Designing a minibinder against a Rhizobium histidine kinase

The target is a histidine kinase from Rhizobium, and the sequence used here may represent just one domain of the protein.

Target sequence: MRLLIVEDEPGIALVIEDVAIDAGFEITGIAGNMSEALQLGSEADIAIIDVRLGDGITGPSIARALFSGFGLGVVYFTMNPDLIASPEERPVVTKPAGPERIVDALSMAAKNARPRTNRVASGHTFH

The site of interest is largely helical, with some strand and loop residues alongside, and it mixes hydrophobic and acidic side chains. The binder is a helical miniprotein of 82 residues.

Starting binder sequence: SLEEAIARGERLARLYTPEEVEELMEDPEGVPEAILILQAYLREDPGDRQVRRILARGYARVGSPSPIQRAIWEEVRRRRNQ

Computed backbone of the complex, before any changes:
Amino acid sequence: MRLLIVEDEPGIALVIEDVAIDAGFEITGIAGNMSEALQLGSEADIAIIDVRLGDGITGPSIARALFSGFGLGVVYFTMNPDLIASPEERPVVTKPAGPERIVDALSMAAKNARPRTNRVASGHTFH
Amino acid sequence: SLEEAIARGERLARLYTPEEVEELMEDPEGVPEAILILQAYLREDPGDRQVRRILARGYARVGSPSPIQRAIWEEVRRRRNQ
């Protein structure tokens, strides 16, 4: 399963990456803002997203765009859970968190991913 | 300049092992130099987990990265995202 990390703090992004690789995820990339996240989103299955980023409080908008546009399973990993207008819509894990909580966050994102259909799509995704 | 910082890190990476860079970070004044070296290692081997772990600690030690440190990180990120 391919992970996009949306986090503008280098140290936190690197910790998430290390934990995710150790848990068996492939890393699509690390994005620090909305533009980078949208460029990488087509290459990912899940995303872990900070609410506050280098371009502002853009995490929620990124999450909606990645889910709506690419079907990515999304989890927030943030110190700012109160900035999420619809917190029940997507899973949230509050940082700081150890490796086990990060793996839990990634697992929650994986559960919420839309099924990646084969090329043949089994007829269920073209509506 | 950004180019001079990158070139400095690349030169120093030929002189320091990752373990020696970690020792440089015992002194807070050594942490900015250590970050440059570790970023040079990652540009050559993005998959080096030891280097990534040490670099994560370096960033934690500085708290808020300087503008030059952020610019170098953005370059590393671009190479990794290819």

All structures and outcomes below are computed, so they are plausible predictions that no measurement has confirmed. Each variant is compared with the reference, meaning the best design so far, and mutations always belong to the binder. The first reference is the starting design, which cannot be placed on the target with confidence.

V76I, in helix 5 of the binder, is predicted to improve binding. The mutation enlarges a branched hydrophobic side chain by one carbon. The starting design offers no reliable contacts for comparison, and I76 makes no consistent contact with the target, so contacts do not explain the gain. An effect on the binder's own packing is one possibility. V76I is carried forward in the new reference.

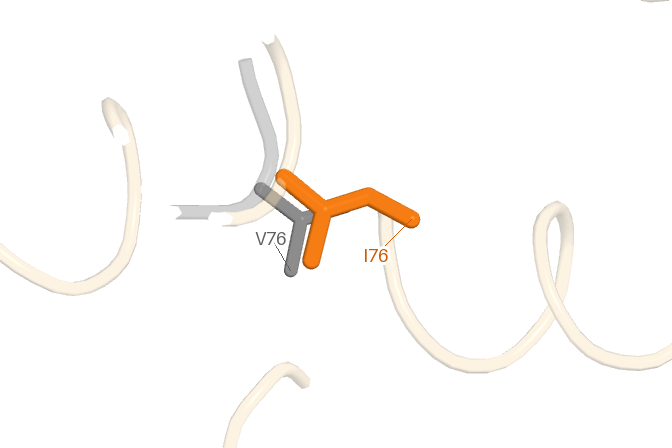
V76I is shown with the old side chain in gray and the new one in orange; target residues, blue in the close-ups, are too distant to appear here. Only one of the repeated predictions is pictured each time, with dashes for its possible hydrogen bonds; the text goes by what most predictions agree on, which may be fewer bonds.

P65F+R70I underperforms the reference in silico. In a binder loop, P65 rests against target P10, and phenylalanine keeps that contact. In helix 5, R70 forms salt bridges with target D8 and E9 and a hydrogen bond to the D8 backbone, whereas isoleucine offers only nonpolar contact with P10. Binder N81 also loses its contact with target L40. Removing a positive charge beside an acidic loop is a plausible cause, although the two mutations are not separated.

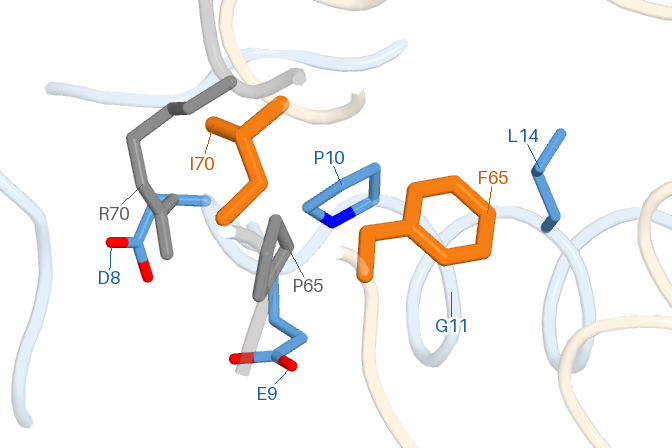
P65F+R70I is shown with target D8, E9, P10, G11 and L14.

With Y59V, in helix 4, predicted affinity falls sharply. The tyrosine lies across target P10, G11 and L14, and with valine in its place the binder has no reliable position on the target. Because glycine lacks a side chain, it leaves a shallow spot on a helix where a flat ring can settle. Valine is probably too short to cover this surface.

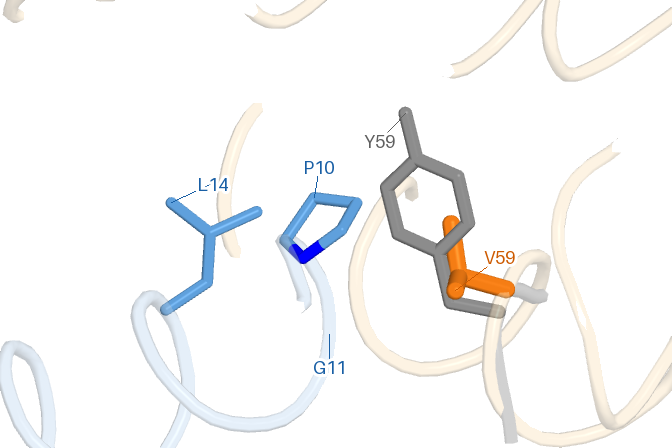
Y59V appears beside target P10, G11 and L14.

R49M, also in helix 4, brings a predicted loss. The arginine pairs with target D18 and D22, donates a hydrogen bond to the D18 backbone and leans against I21. Methionine preserves only the I21 contact. It can imitate the long nonpolar stem of arginine but not the charged tip, which suggests that the tip matters at this acidic part of the target helix.

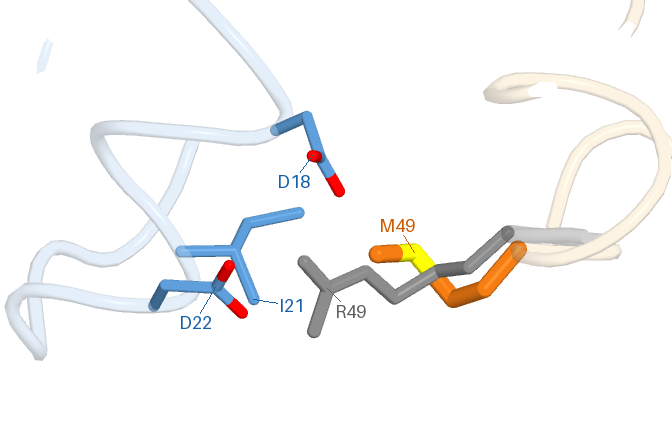
R49M is drawn with target D18, I21 and D22.

L55F comes out far behind in the prediction. The leucine, in helix 4, meets target L14 in a simple hydrophobic contact, while the phenylalanine variant yields no trustworthy model of the complex. Both side chains are nonpolar, so size or shape is the likely problem. A rigid ring may not fit the space that leucine occupies.

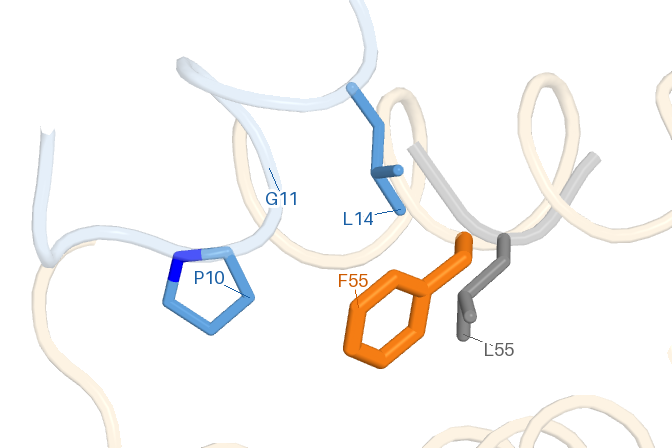
L55F is shown near target P10, G11 and L14.

Y59R is predicted to impair binding severely. The ring that covers target P10, G11 and L14 is gone, and the binder's placement becomes uncertain. Arginine has ample length, but it is flexible and charged, and this particular patch is nonpolar despite the acidic residues nearby. Together with Y59V, the result suggests a need for a broad hydrophobic face at position 59.

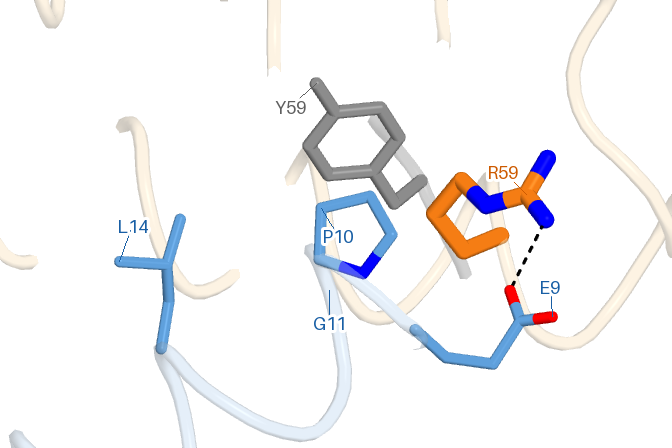
Y59R appears with target E9, P10, G11 and L14.

For R52F+R80Q, the predicted loss is large. In the reference, R52 in helix 4 lies against target L14 and E17, and both R52 and R80, in helix 5, form salt bridges with E17. The variant has no dependable bound arrangement, so its new contacts cannot be read. E17 may suffer from losing these positive partners, or the ring may be too bulky at position 52; the paired change cannot distinguish these explanations.

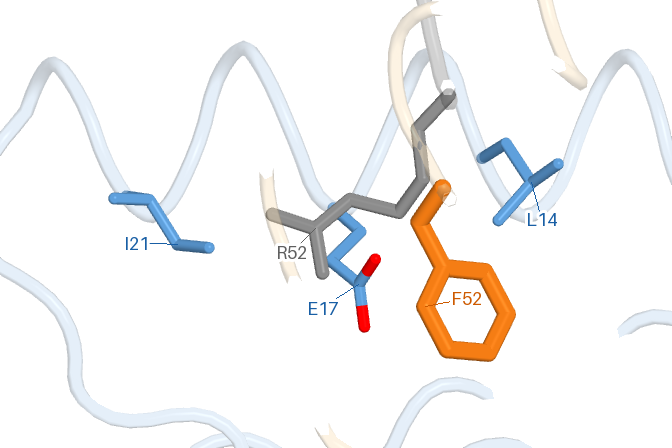
R52F is shown with target L14, E17 and I21.

Predicted affinity falls with A56L+R70H. The small A56, in helix 4, sits against target L14, while R70 engages target D8 and E9. After the change, the binder cannot be positioned with confidence. Leucine could crowd L14, and histidine, shorter than arginine and mostly uncharged at neutral pH, is a poor substitute in a salt bridge. Either mutation or both may be responsible.

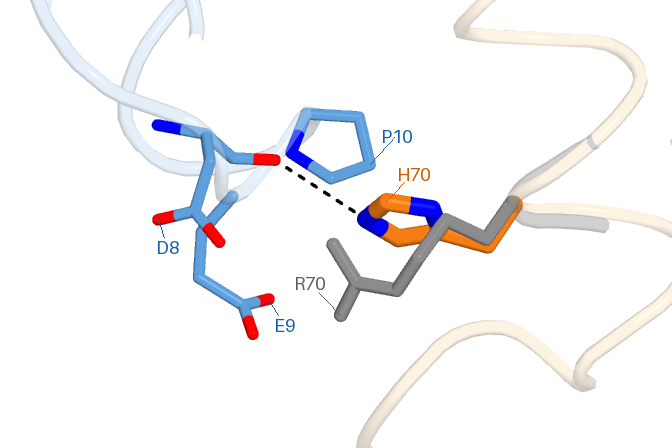
R70H is drawn beside target D8, E9 and P10.

R49V underperforms in silico. Where arginine reaches target D18, I21 and D22, valine only grazes D18. A new contact appears between binder R77 and target A31, but it evidently does not compensate. Both a long and a short hydrophobic replacement have now fallen behind at position 49, which strengthens the inference that its charge and hydrogen bonding are useful.

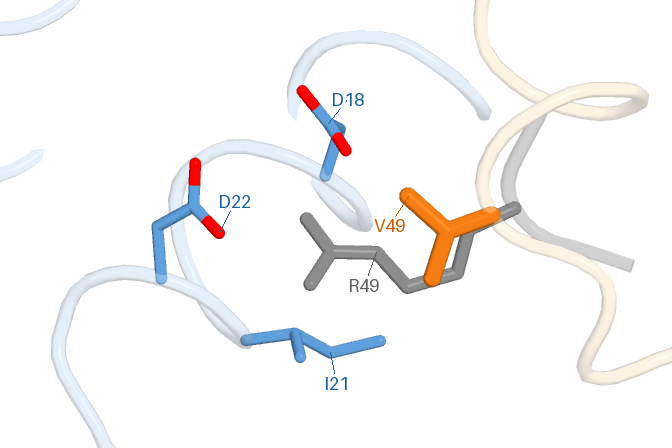
R49V is shown with target D18, I21 and D22.

L55V leaves predicted binding essentially unchanged. The shorter valine only brushes target L14, where leucine makes fuller contact, yet this has no clear cost. Position 55 seems to tolerate a somewhat smaller aliphatic side chain much more readily than the larger phenylalanine. The reference keeps its leucine.

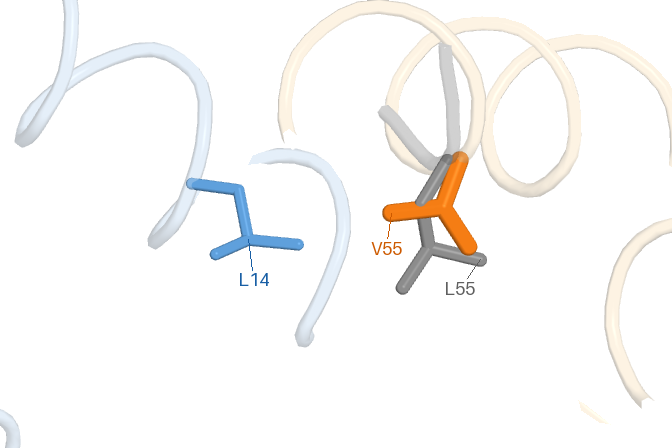
L55V appears next to target L14.

L55G is predicted to impair binding. Like valine, glycine retains only a marginal contact with target L14, so that contact alone does not explain the difference between them. Here, however, binder R49 also loses its hydrogen bond to the backbone of target D18. Glycine removes the side chain and tends to destabilize helices, so it may loosen helix 4 and disturb contacts further along it.

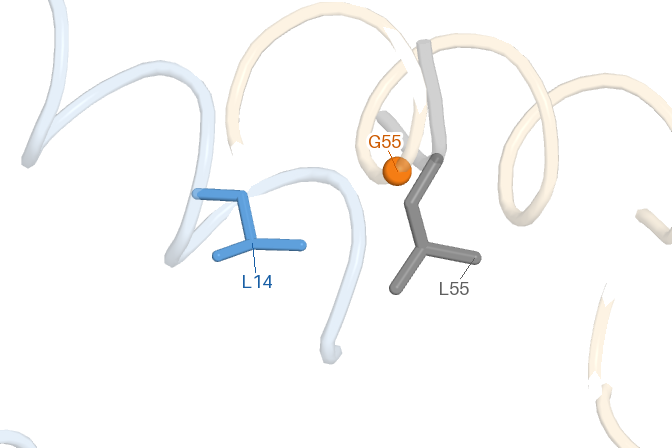
L55G is drawn with target L14.

R52I outperforms the reference in silico. Isoleucine keeps the contact with target L14 while giving up the arginine's packing and salt bridge with target E17. A compact hydrophobic side chain may simply suit L14 better, and E17 still has binder R80 as a partner. A salt bridge is not automatically worth keeping, since charged groups pay a price for shedding water. R52I joins V76I in the reference.

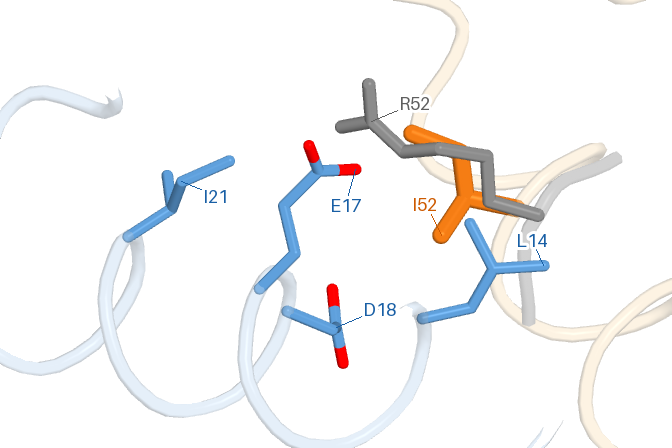
R52I is shown among target L14, E17, D18 and I21.

Against this updated reference, R80G comes out behind in the prediction. The salt bridge to target E17 disappears, and glycine makes no lasting contact in its place. Other contacts shift as well: binder R49 gains packing against target D22, and binder I52 against E17 and D18, while binder R53 loses its salt bridge to D22 and binder Y59 loses touch with G11. The loss could reflect the missing charge, a more flexible helix 5, or both.

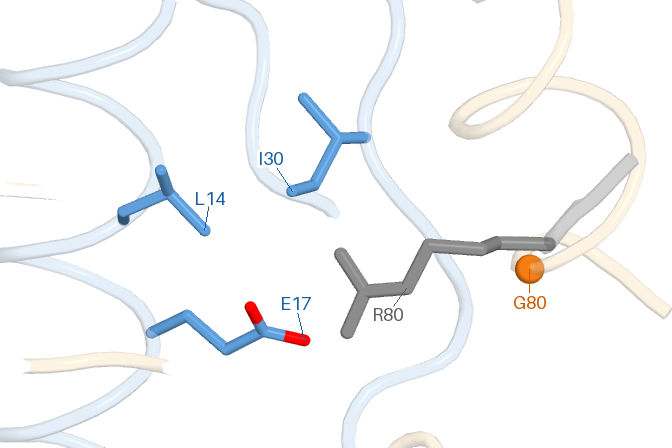
R80G appears with target L14, E17 and I30.

Y16A+Y59F produces a large predicted gain. Position 16 lies in a binder loop and has no persistent target contact as either tyrosine or alanine. At position 59, phenylalanine covers target P10, G11 and L14 just as tyrosine does, so the contacts do not account for the gain. Dropping the hydroxyl may suit this nonpolar patch, but Y16A could also act through the binder's fold, and neither mutation is tested alone. Both are carried forward.

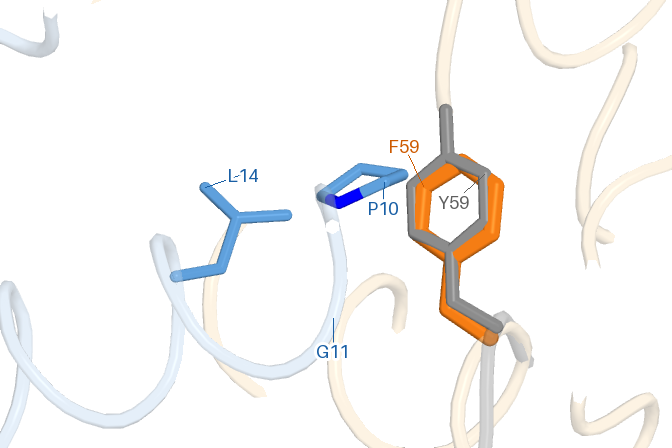
Y59F is shown against target P10, G11 and L14.

With R49V+R53N, predicted affinity falls steeply. In the reference, these arginines sit one turn apart on helix 4, and each forms salt bridges with target D18 and D22. Replacing them with shorter, neutral residues leaves no convincing pose. R49V was already unfavorable by itself in an earlier reference, so the share due to R53N is uncertain, but this acidic patch appears to need positive partners.

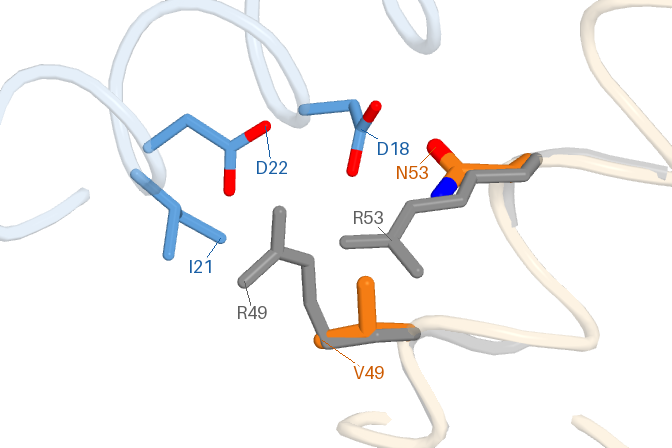
R49V+R53N is laid onto the earlier design's pose, with target D18, I21 and D22.

L55V+F59W underperforms by a wide margin in silico. Valine again makes only glancing contact with target L14. Tryptophan keeps the contacts with target P10 and G11 but loses the one that phenylalanine makes with L14. Since L55V alone was neutral in an earlier reference, suspicion falls on the larger ring, although weakening the packing on L14 from both positions at once may also matter. Neither mutation is kept.

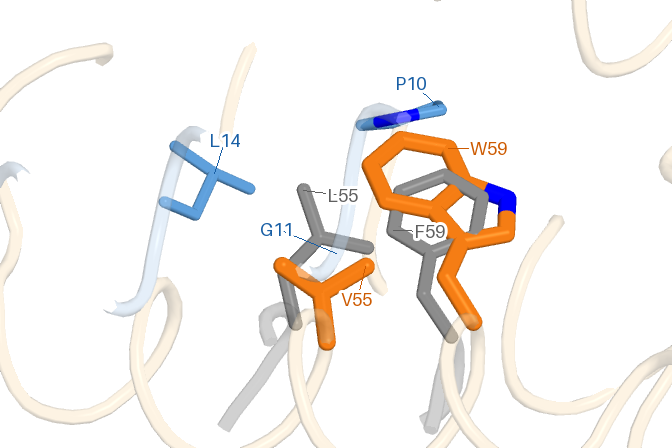
L55V+F59W is drawn with target P10, G11 and L14.

The best design overall carries Y16A+R52I+Y59F+V76I. It comes out far ahead of the starting design in the prediction, and its interface is modelled with confidence.

Final binder sequence: SLEEAIARGERLARLATPEEVEELMEDPEGVPEAILILQAYLREDPGDRQVIRILARGFARVGSPSPIQRAIWEEIRRRRNQ

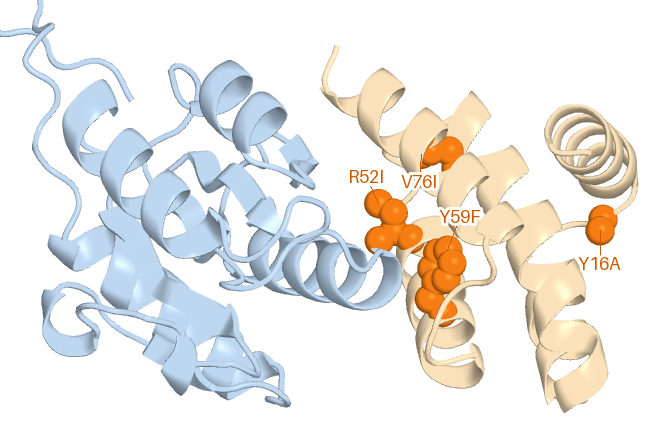
The whole final complex is shown with the target in pale blue, the binder in pale orange and the side chains of Y16A+R52I+Y59F+V76I as orange spheres.

For this target, the predictions favor a closely fitted hydrophobic center over target P10, G11 and L14. Binder helix 4 supplies much of it, with phenylalanine at 59, isoleucine at 52 and a medium-sized aliphatic residue at 55, where leucine is retained and valine is tolerated as a single change. Binder P65 adds contact with target P10, and binder W73, which was never varied, lies against target P10, L14 and I30. Binder A16 and I76 belong to the best design without any consistent target contact.

Around that center, the predictions favor long, positively charged side chains facing the target's acidic residues: binder R49 and R53 at D18 and D22, R70 at the D8 backbone and E9, and R80 at E17. In the final model, binder R77 also pairs with target E36, and binder N81 hydrogen-bonds to the backbone of target I30 and touches L40, though neither position was tested. The changes to avoid, as predicted, are neutral replacements for the outer arginines, glycine at helical positions 55 and 80, a short or charged residue at 59, phenylalanine at 55 and probably tryptophan at 59.